# Replacements in an antibody Fv against an XRE family regulator

The target was an XRE family transcriptional regulator from Bacillales: MPINGYPKFKSYLVEFGIRQEEVAEILGMSREKLNTILNGRRNADFSMSEIIVLADRFKWSPEDVDRIFFTQNVANMQR

The starting binder was an antibody Fv: VH: EVKLEESGGGLVQPGGSMKLSCVASGFNQLPYIMNWVRQSPEKGLDWVAEIKKTLDGIVTHYAESVKGRFTISRDDSKNSVYLQMNNLRPEDTGIYYCTPNEFDKNYWGQGTLVTVSA VL: DVVMTQTPLSLPVSLGDQASISCRSSQSLLDTFGIIQLHWFLQKPGQSPKLLIYKASNRASGVPERFSGSGSGTDFTLKISRVEAEDLGVYFCSQDYQTPWTFGGGTKLEIK

A model of the two together, with the target as the first chain:
């Protein structure tokens, strides 16, 4: 569970004009639940199946998935 | 209604150049991955080029048969994809379609015919 | 490149018959996320191709339930439970697992 949420994912959404409401609709979750996950609150996180749905919808490579969901979390844990 | 409209095809001599356009309407935004695919009696359906928005920017890929001669580009402000074709050969003859590979938005237009003949 | 092989090349049927079309890939189309990147298109006479089935088994929007797709690994099947006149045309399988995208040679569904 990432301490600071997913800042690279949030940056990606802003850069490409993807609304958080669109992501919530893709995943079948509330906007509030998504915001909690993106900001790393209340131990909320994506399930693996949710990450796979996003990766397929946005055609991310495994490397992209690693950079968005896993690499920044490792860096944060090292501090 | 969602539509893709290809244009710019026609008759051209070998060695000539041509630019195809594809305009998407009814989309809120142009799909992240757009492709050109062509169809001919000789080769059937034949993928030509891909243009993809990635974390690291815009990336393009080309079929080996067109690499160095064709250039795919996009203009998101105009919901358009382009294919610049240089040094055309008779084997480039076919109907050219633009198409996304986002399956909630995977549409094919009517195509635009390119004929390369002396 | 991934080679896509379709059989049969021509499939004559009577209206109301079941039809079955096979597609075989030269390598697995299952990606690292567990998603099969195999798709089926129908091209009716004088028209552009239209998506019919995506990711092996999912019907595209507006596609009747008489169409179904199945298969895994390298062997895939498209079935039409009761052929109607509007189903006539050429069926293509395709893969976008990797570039270059490749297509089967097509199966022409036609009346006996």
């Amino acid at each position: 569970m990432p301490i600071n949420g997913y800042p690279k994912f949030k940056s990606y959404l802003v850069e490409f004009g993807i609304r958080q409401e669109e992501v919530a609709e893709i995943l079948g979750m509330s906007r509030e639940k998504l915001n909690t996950i993106l900001n790393g609150r209340r131990n909320a996180d994506f399930s693996m199946s949710e990450i796979i749905v996003l990766a397929d919808r946005f055609k991310w490579s495994p490397e992209d998935v690693d950079r968005i969901f896993f690499t920044q979390n490792v860096a944060n844990m090292q501090r | 209604e969602v539509k893709l409209e290809e244009s710019g095809g026609g008759l051209v001599q070998p060695g000539g150049s041509m630019k195809l356009s594809c305009v998407a309407s009814g989309f809120n935004q142009l799909p992240y991955i757009m492709n050109w695919v062509r169809q001919s009696p000789e080769k059937g359906l034949d993928w030509v080029a891909e243009i993809k928005k990635t974390l690291d920017g815009i990336v393009t890929h080309y079929a080996e048969s067109v690499k160095g001669r064709f250039t795919i580009s996009r203009d998101d402000s105009k919901n358009s994809v382009y294919l610049q074709m240089n040094n055309l050969r008779p084997e480039d003859t076919g109907i050219y379609y633009c198409t996304p590979n986002e399956f909630d938005k995977n549409y094919w237009g009517q195509g635009t015919l390119v004929t390369v003949s002396a | 490149d991934v080679v896509m092989t379709q059989t049969p090349l021509s499939l004559p049927v009577s209206l109301g018959d079941q039809a079955s079309i096979s597609c075989r890939s030269s390598q697995s189309l299952l990606d690292t996320f567990g998603i099969i990147q195999l798709h089926w298109f129908l091209q009716k006479p004088g028209q552009s191709p239209k998506l019919l089935i995506y990711k092996a088994s999912n019907r595209a929007s507006g596609v009747p339930e008489r169409f179904s797709g199945s298969g895994s690994g390298t062997d895939f099947t498209l079935k039409i439970s009761r052929v109607e006149a509007e189903d006539l045309g050429v069926y293509f399988c395709s893969q976008d697992y990797q570039t270059p995208w490749t297509f089967g040679g097509g199966t022409k569904l036609e009346i006996k």

Numbering is sequential along each chain, not by an antibody scheme. The site was mostly helical. Heavy-chain loops faced a hydrophobic patch around target Y12, F16, I18 and F58, while light-chain CDR-L1 faced another around target I52, A55, P62 and V65. Charged target residues included D56, R57, K59 and R67.

All structures here, and every gain, loss or lack of change, were computed rather than measured.

## CDR-L1 and neighbouring loops

Variant 1 combined light-chain T32V and F33W. T32 had grazed target P62, and F33 had rested against target I52, A55, S61, P62 and V65. The pair was predicted to improve binding and became the running best. V32 now packed against P62, and W33 kept the phenylalanine's partners except S61, although light-chain I35 lost target I52. A nonpolar valine and a broader ring plausibly suited this hydrophobic patch, but neither was tested alone.

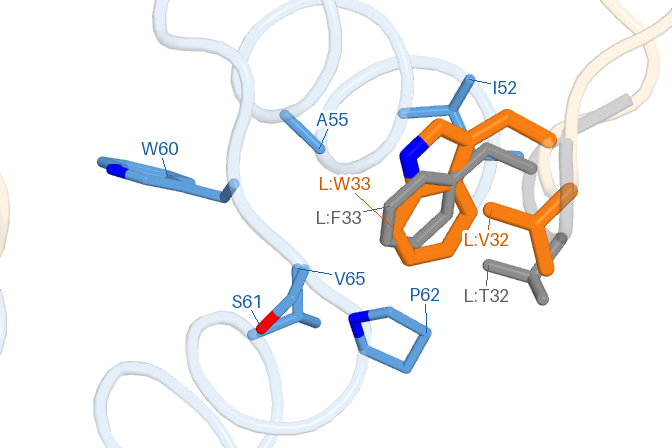
Light-chain F33W and T32V near target I52, A55, P62 and V65, with old side chains gray, new ones orange and target residues blue. Only one of the repeated predictions is pictured each time, with dashes for its possible hydrogen bonds; some don't hold up in repeat predictions, and the text doesn't count them.

Variant 2 paired heavy-chain N101R with light-chain D31L. N101 had brushed target K59, and D31 had sat near the like-charged target D56. This was predicted to impair binding severely, and it was dropped. No reliable pose emerged, so repulsion between the arginine and K59 is only a guess.

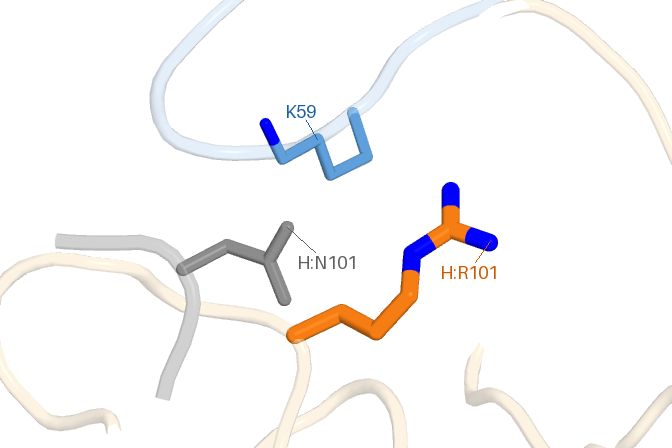
Heavy-chain N101R beside target K59.

Variant 3 made heavy-chain T54S, at a marginal contact with target F16, and light-chain D31Q, near target D56. Predicted binding was essentially unchanged, and the running best stayed. S54 skimmed target Y12 and F16, Q31 had no lasting partner, and heavy-chain K53 and I58 gained contacts with Y12 and F16, respectively. Relieving the acid-acid proximity apparently bought little here.

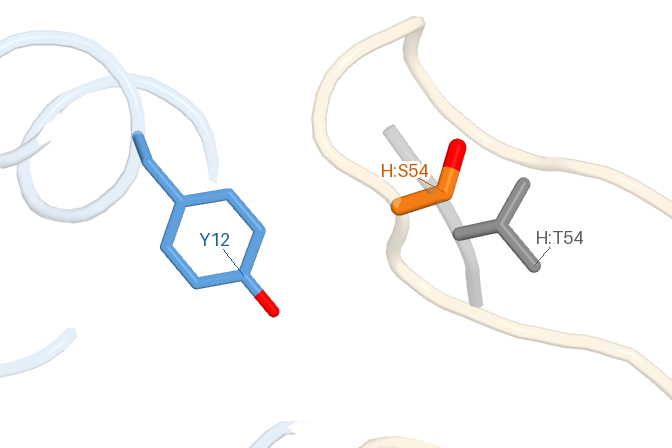
Heavy-chain T54S beside target Y12.

## The salt bridges and the F16 patch

Variant 4 carried heavy-chain D56T and light-chain D96I, replacing aspartates that had formed salt bridges with target R67 and K59, respectively. It was predicted to destabilize the complex and was set aside. Neither new residue held a contact, and heavy-chain K52 lost its hydrogen bond to the K59 backbone. Depriving those basic target residues of their acidic partners was the likely cost.

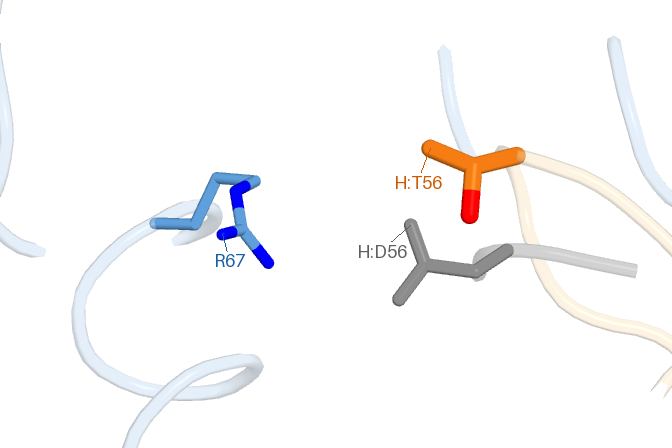
Heavy-chain D56T beside target R67.

In variant 5, heavy-chain Y32A replaced a ring lying against target F16, I18 and F58, and heavy-chain T54I replaced a faint F16 contact. The replacements were predicted to impair binding and were not kept. A32 retained only F16. I54 reached target Y12 and D64, but heavy-chain L55 lost D64, so the added packing probably failed to repay what was removed.

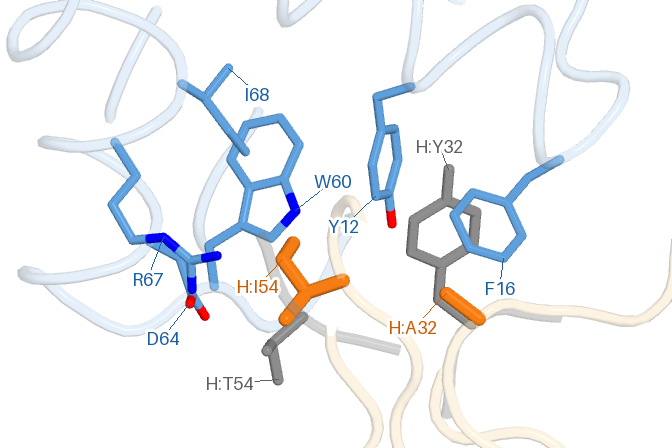
Heavy-chain Y32A and T54I near target Y12, F16 and D64, with the old binder laid onto the new pose.

Variant 6 introduced light-chain I35V and D96S, where I35 had leaned on target D56 and D96 had paired with target K59. It was predicted to destabilize the complex and was discarded. V35 still met D56, whereas S96 had no steady partner, which suggests the missing salt bridge mattered more.

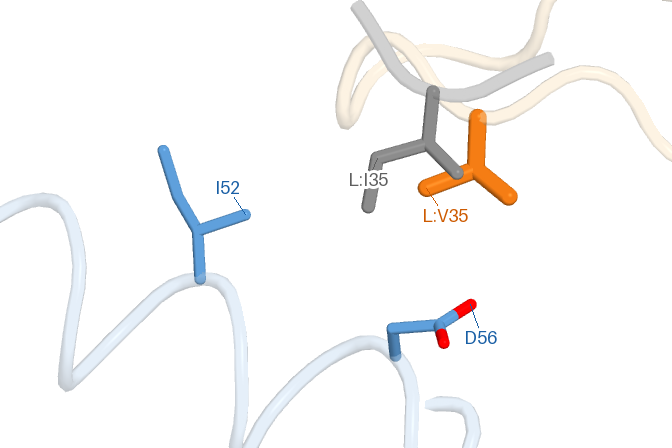
Light-chain I35V near target I52 and D56.

Variant 7 joined heavy-chain Y32R, on target F16, I18 and F58, with light-chain D31W, near target D56. Together they were predicted to impair binding greatly, and both were dropped. R32 only skimmed target Y12, F16 and F58, W31 grazed target W60, and light-chain K55 came near the like-charged target K59. A charged side chain probably suited the hydrophobic patch poorly, despite new hydrogen bonds elsewhere.

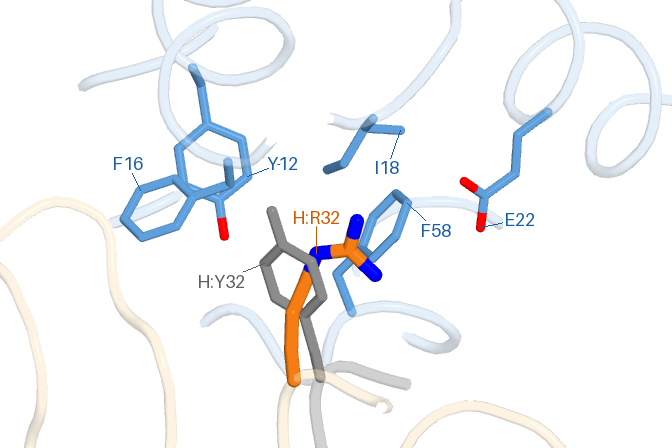
Heavy-chain Y32R among target Y12, F16, I18 and F58.

Variant 8 tried heavy-chain D56S and light-chain I35K. The aspartate had bridged to target R67, and the isoleucine had touched target D56. Predicted to destabilize the complex, it left the running best in place. S56 scarcely reached R67, and K35 lay against target D56 without forming a salt bridge. An ion pair thus seemed to be lost with none gained, and heavy-chain Y32 and L55 also shed some packing.

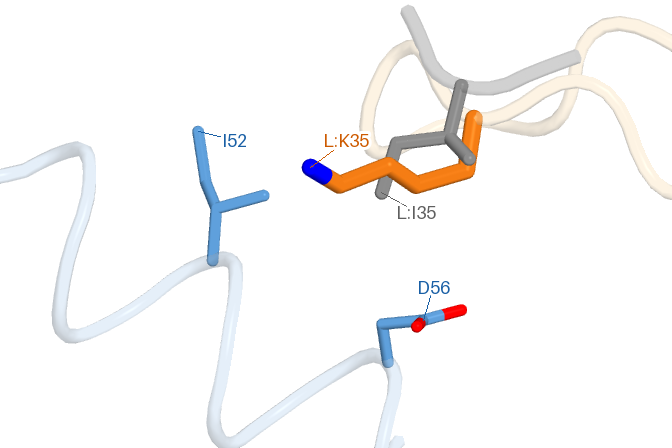
Light-chain I35K near target I52 and D56.

Variant 9 made heavy-chain K52E and N101E. K52 had hydrogen-bonded to the backbone of target K59, a residue N101 touched lightly. The pair was predicted to impair binding sharply and was rejected. The pose was too uncertain to explain why, although glutamate cannot ordinarily donate a hydrogen bond to a backbone carbonyl as lysine can.

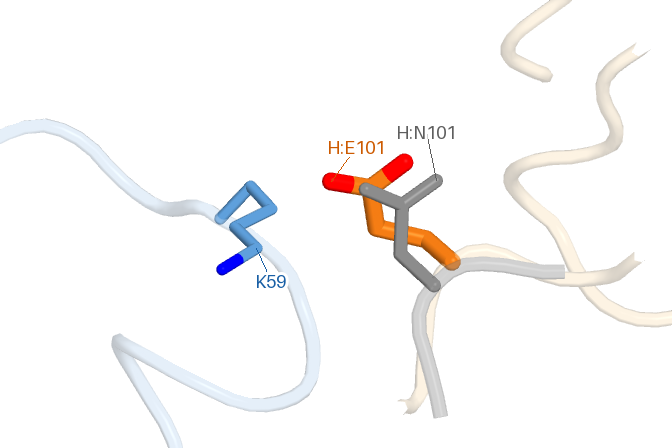
Heavy-chain N101E beside target K59, with the variant laid onto the earlier design's pose.

Variant 10 combined heavy-chain N28D and L55S. N28 had brushed target R19, while L55 had nestled among target Y12, D64, R67 and I68. This was predicted to destabilize the complex and went no further. D28 met R19 but sat near the acidic target E21. S55 touched only target F16, and heavy-chain D56 lost its bridge to R67, so leucine's bulk may also have positioned its neighbour.

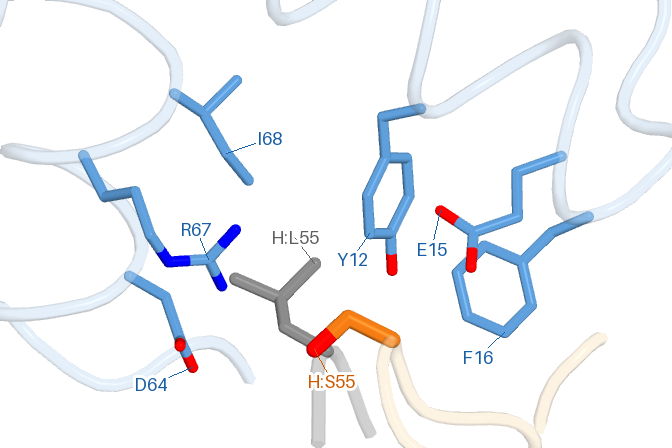
Heavy-chain L55S among target Y12, F16, D64, R67 and I68.

Variant 11 brought heavy-chain Y32N, against target F16, I18 and F58, together with light-chain K55M, at a salt bridge with target D56. They were predicted to impair binding and were not retained. N32 kept F16 and hydrogen-bonded to target Y12, while M55 hardly reached D56. That hydrogen bond probably could not replace both aromatic packing and an ion pair.

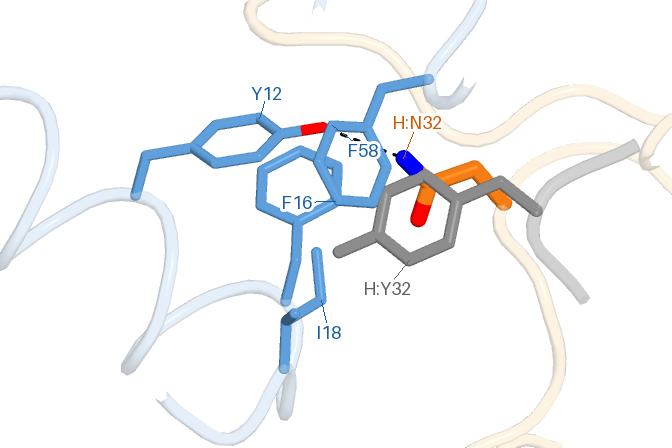
Heavy-chain Y32N among target Y12, F16, I18 and F58.

In variant 12, heavy-chain D56H replaced the salt-bridge partner of target R67, and heavy-chain N101S replaced a slight contact with target K59. The variant was predicted to destabilize the complex and was dropped. H56 hydrogen-bonded to R67, likely a weaker substitute for charge pairing. S101 had no persistent contact, and heavy-chain K52 lost its bond to K59.

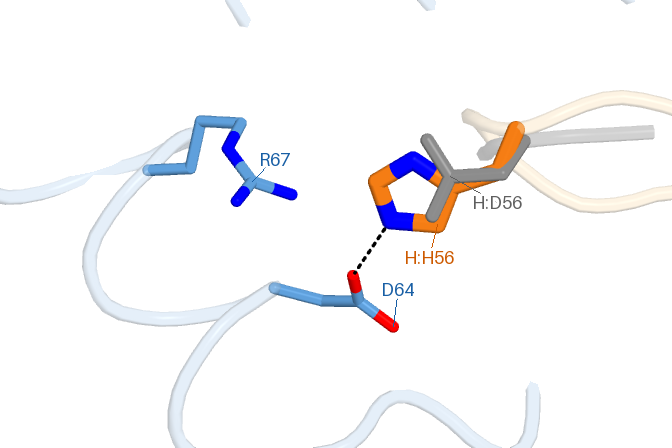
Heavy-chain D56H near target D64 and R67.

## The P62 patch

Variant 13 paired heavy-chain T54S, at the edge of target F16, with light-chain W33H, whose tryptophan had covered target I52, A55, P62 and V65. It was predicted to impair binding, so the running best stood. H33 kept only I52, and S54 again skimmed target Y12 and F16. Since T54S had appeared in a neutral variant, the smaller, more polar ring was the likelier cause.

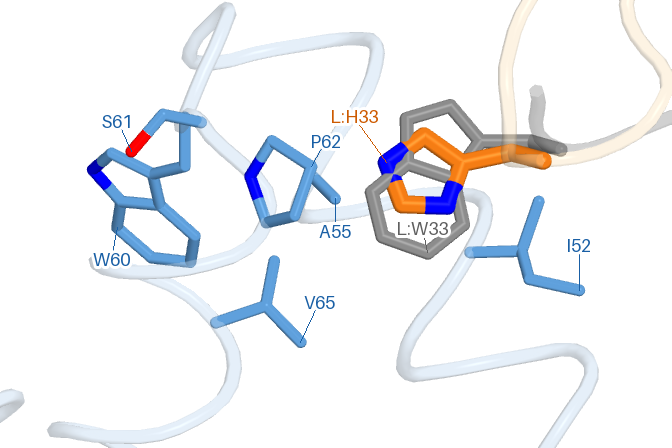
Light-chain W33H near target I52, A55, P62 and V65.

## CDR-H1 and the loops around target D56, R57 and K59

Variant 14 made heavy-chain L30I and E102I. L30 had lacked a steady contact, and E102, salt-bridged to target R57 at the start, merely lay against it in the running best. The pair was predicted to stabilize the complex and was carried forward. Neither isoleucine held a lasting target contact, so the contacts did not explain the gain.

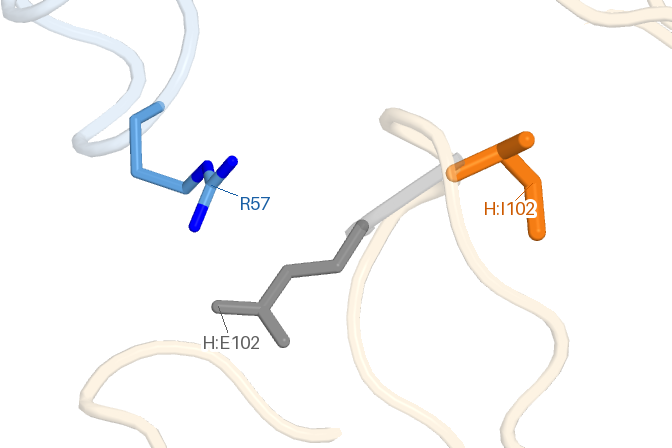
Heavy-chain E102I beside target R57.

Variant 15 combined heavy-chain F103Y with light-chain Q37R. F103 had rested on target R57 and K59, and Q37 had hydrogen-bonded to target D56. This was predicted to impair binding strongly and was discarded. Y103 kept only R57, while R37 formed a salt bridge with D56 but approached the positive K59. Lost packing or an awkwardly placed hydroxyl may have hurt, though the replacements' effects could not be separated.

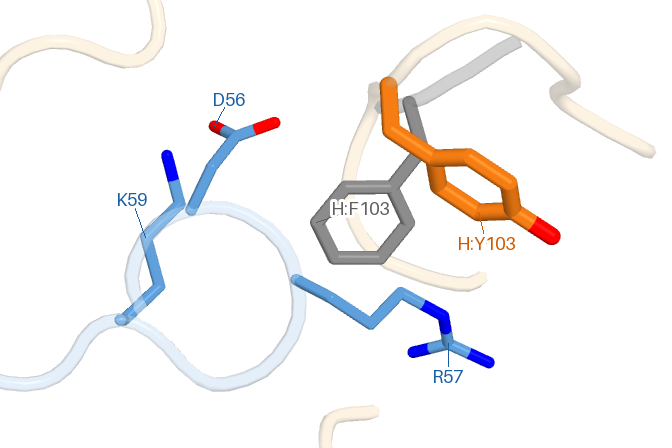
Heavy-chain F103Y near target D56, R57 and K59.

Variant 16 tried light-chain Q37R, at the same hydrogen bond to target D56, with light-chain W101Y, whose tryptophan had no regular target partner. It was predicted to destabilize the complex greatly and was not kept. R37 again bridged to D56 near target K59, which Y101 just grazed. The tryptophan may have supported the loops, but the contacts left the cause unclear.

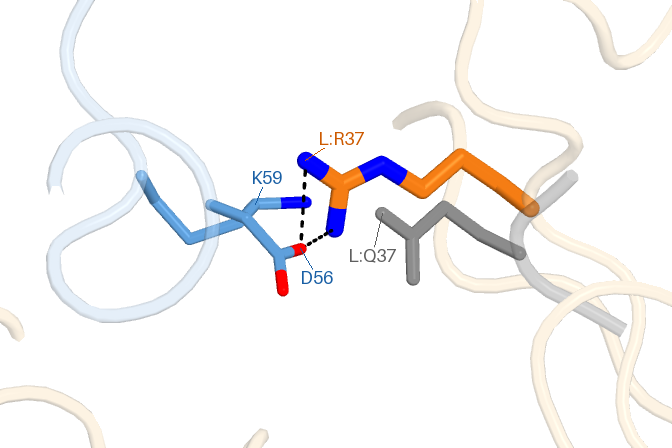
Light-chain Q37R near target D56 and K59.

Variant 17 joined light-chain Q37R with heavy-chain Q29I. These glutamines had hydrogen-bonded to target D56 and the target G17 backbone, respectively. The combination was predicted to improve binding greatly and became the running best. R37 bridged to D56 and now also packed against target K59, despite their like charges. I29 had no steady contact, but heavy-chain I30 settled on target F16, and heavy-chain P31 on target F16 and I18. A repacked CDR-H1 may explain the gain. Q37R had also appeared in large predicted losses, so its salt bridge alone was no guide to the outcome.

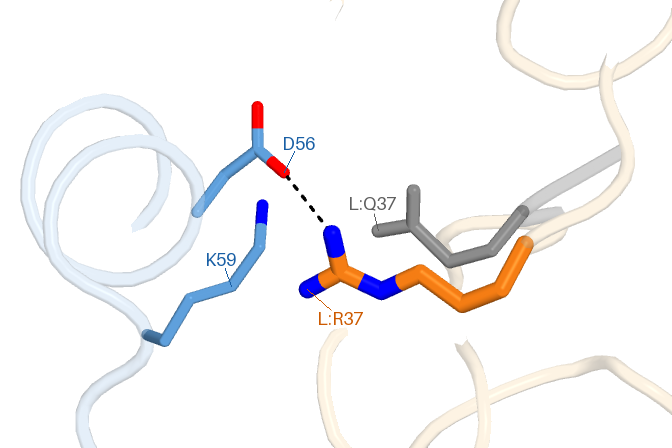
Light-chain Q37R beside target D56 and K59.

## The whole interface

The overall best was variant 17: VH: EVKLEESGGGLVQPGGSMKLSCVASGFNIIPYIMNWVRQSPEKGLDWVAEIKKTLDGIVTHYAESVKGRFTISRDDSKNSVYLQMNNLRPEDTGIYYCTPNIFDKNYWGQGTLVTVSA VL: DVVMTQTPLSLPVSLGDQASISCRSSQSLLDVWGIIRLHWFLQKPGQSPKLLIYKASNRASGVPERFSGSGSGTDFTLKISRVEAEDLGVYFCSQDYQTPWTFGGGTKLEIK

It carried light-chain T32V, F33W and Q37R with heavy-chain Q29I, L30I and E102I. Together these were predicted to improve binding greatly over the start, with a confidently modelled interface.

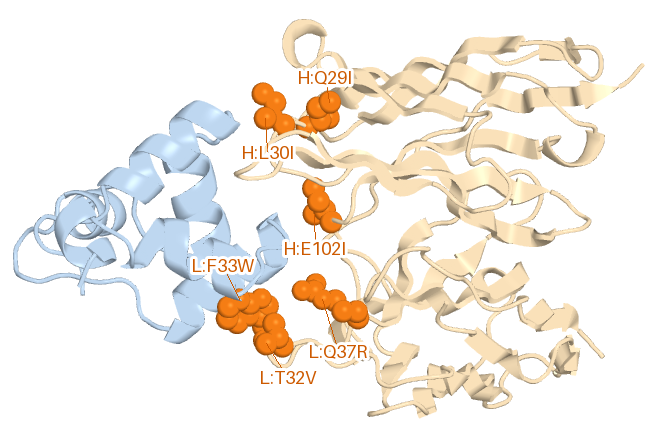
The final complex, with the target pale blue, the binder pale orange and side chains that differ from the start as orange spheres.

Because replacements came in pairs, preferences at single positions remain inferences. The predictions favor covering both hydrophobic patches. Around target P62, that means a large aromatic at light-chain 33 beside a nonpolar residue at 32. Around target Y12 and F16, it means nonpolar side chains at heavy-chain 30, 31 and 55. They also favor tyrosine at heavy-chain 32, which ended up against target R57 and F58, hydrogen-bonded to target E22 and R57.

For the target's charges, the predictions favor aspartate at heavy-chain 56 for R67, lysine at light-chain 55 for D56, and keeping light-chain D96, which paired with K59 in an earlier running best. Heavy-chain D104 paired with target R57 but was never varied, and light-chain R37 was favored only alongside heavy-chain I29. They argue against small or charged substitutes for the hydrophobic anchors, neutral substitutes for these salt bridges, and assuming that an acid placed near target K59 must help.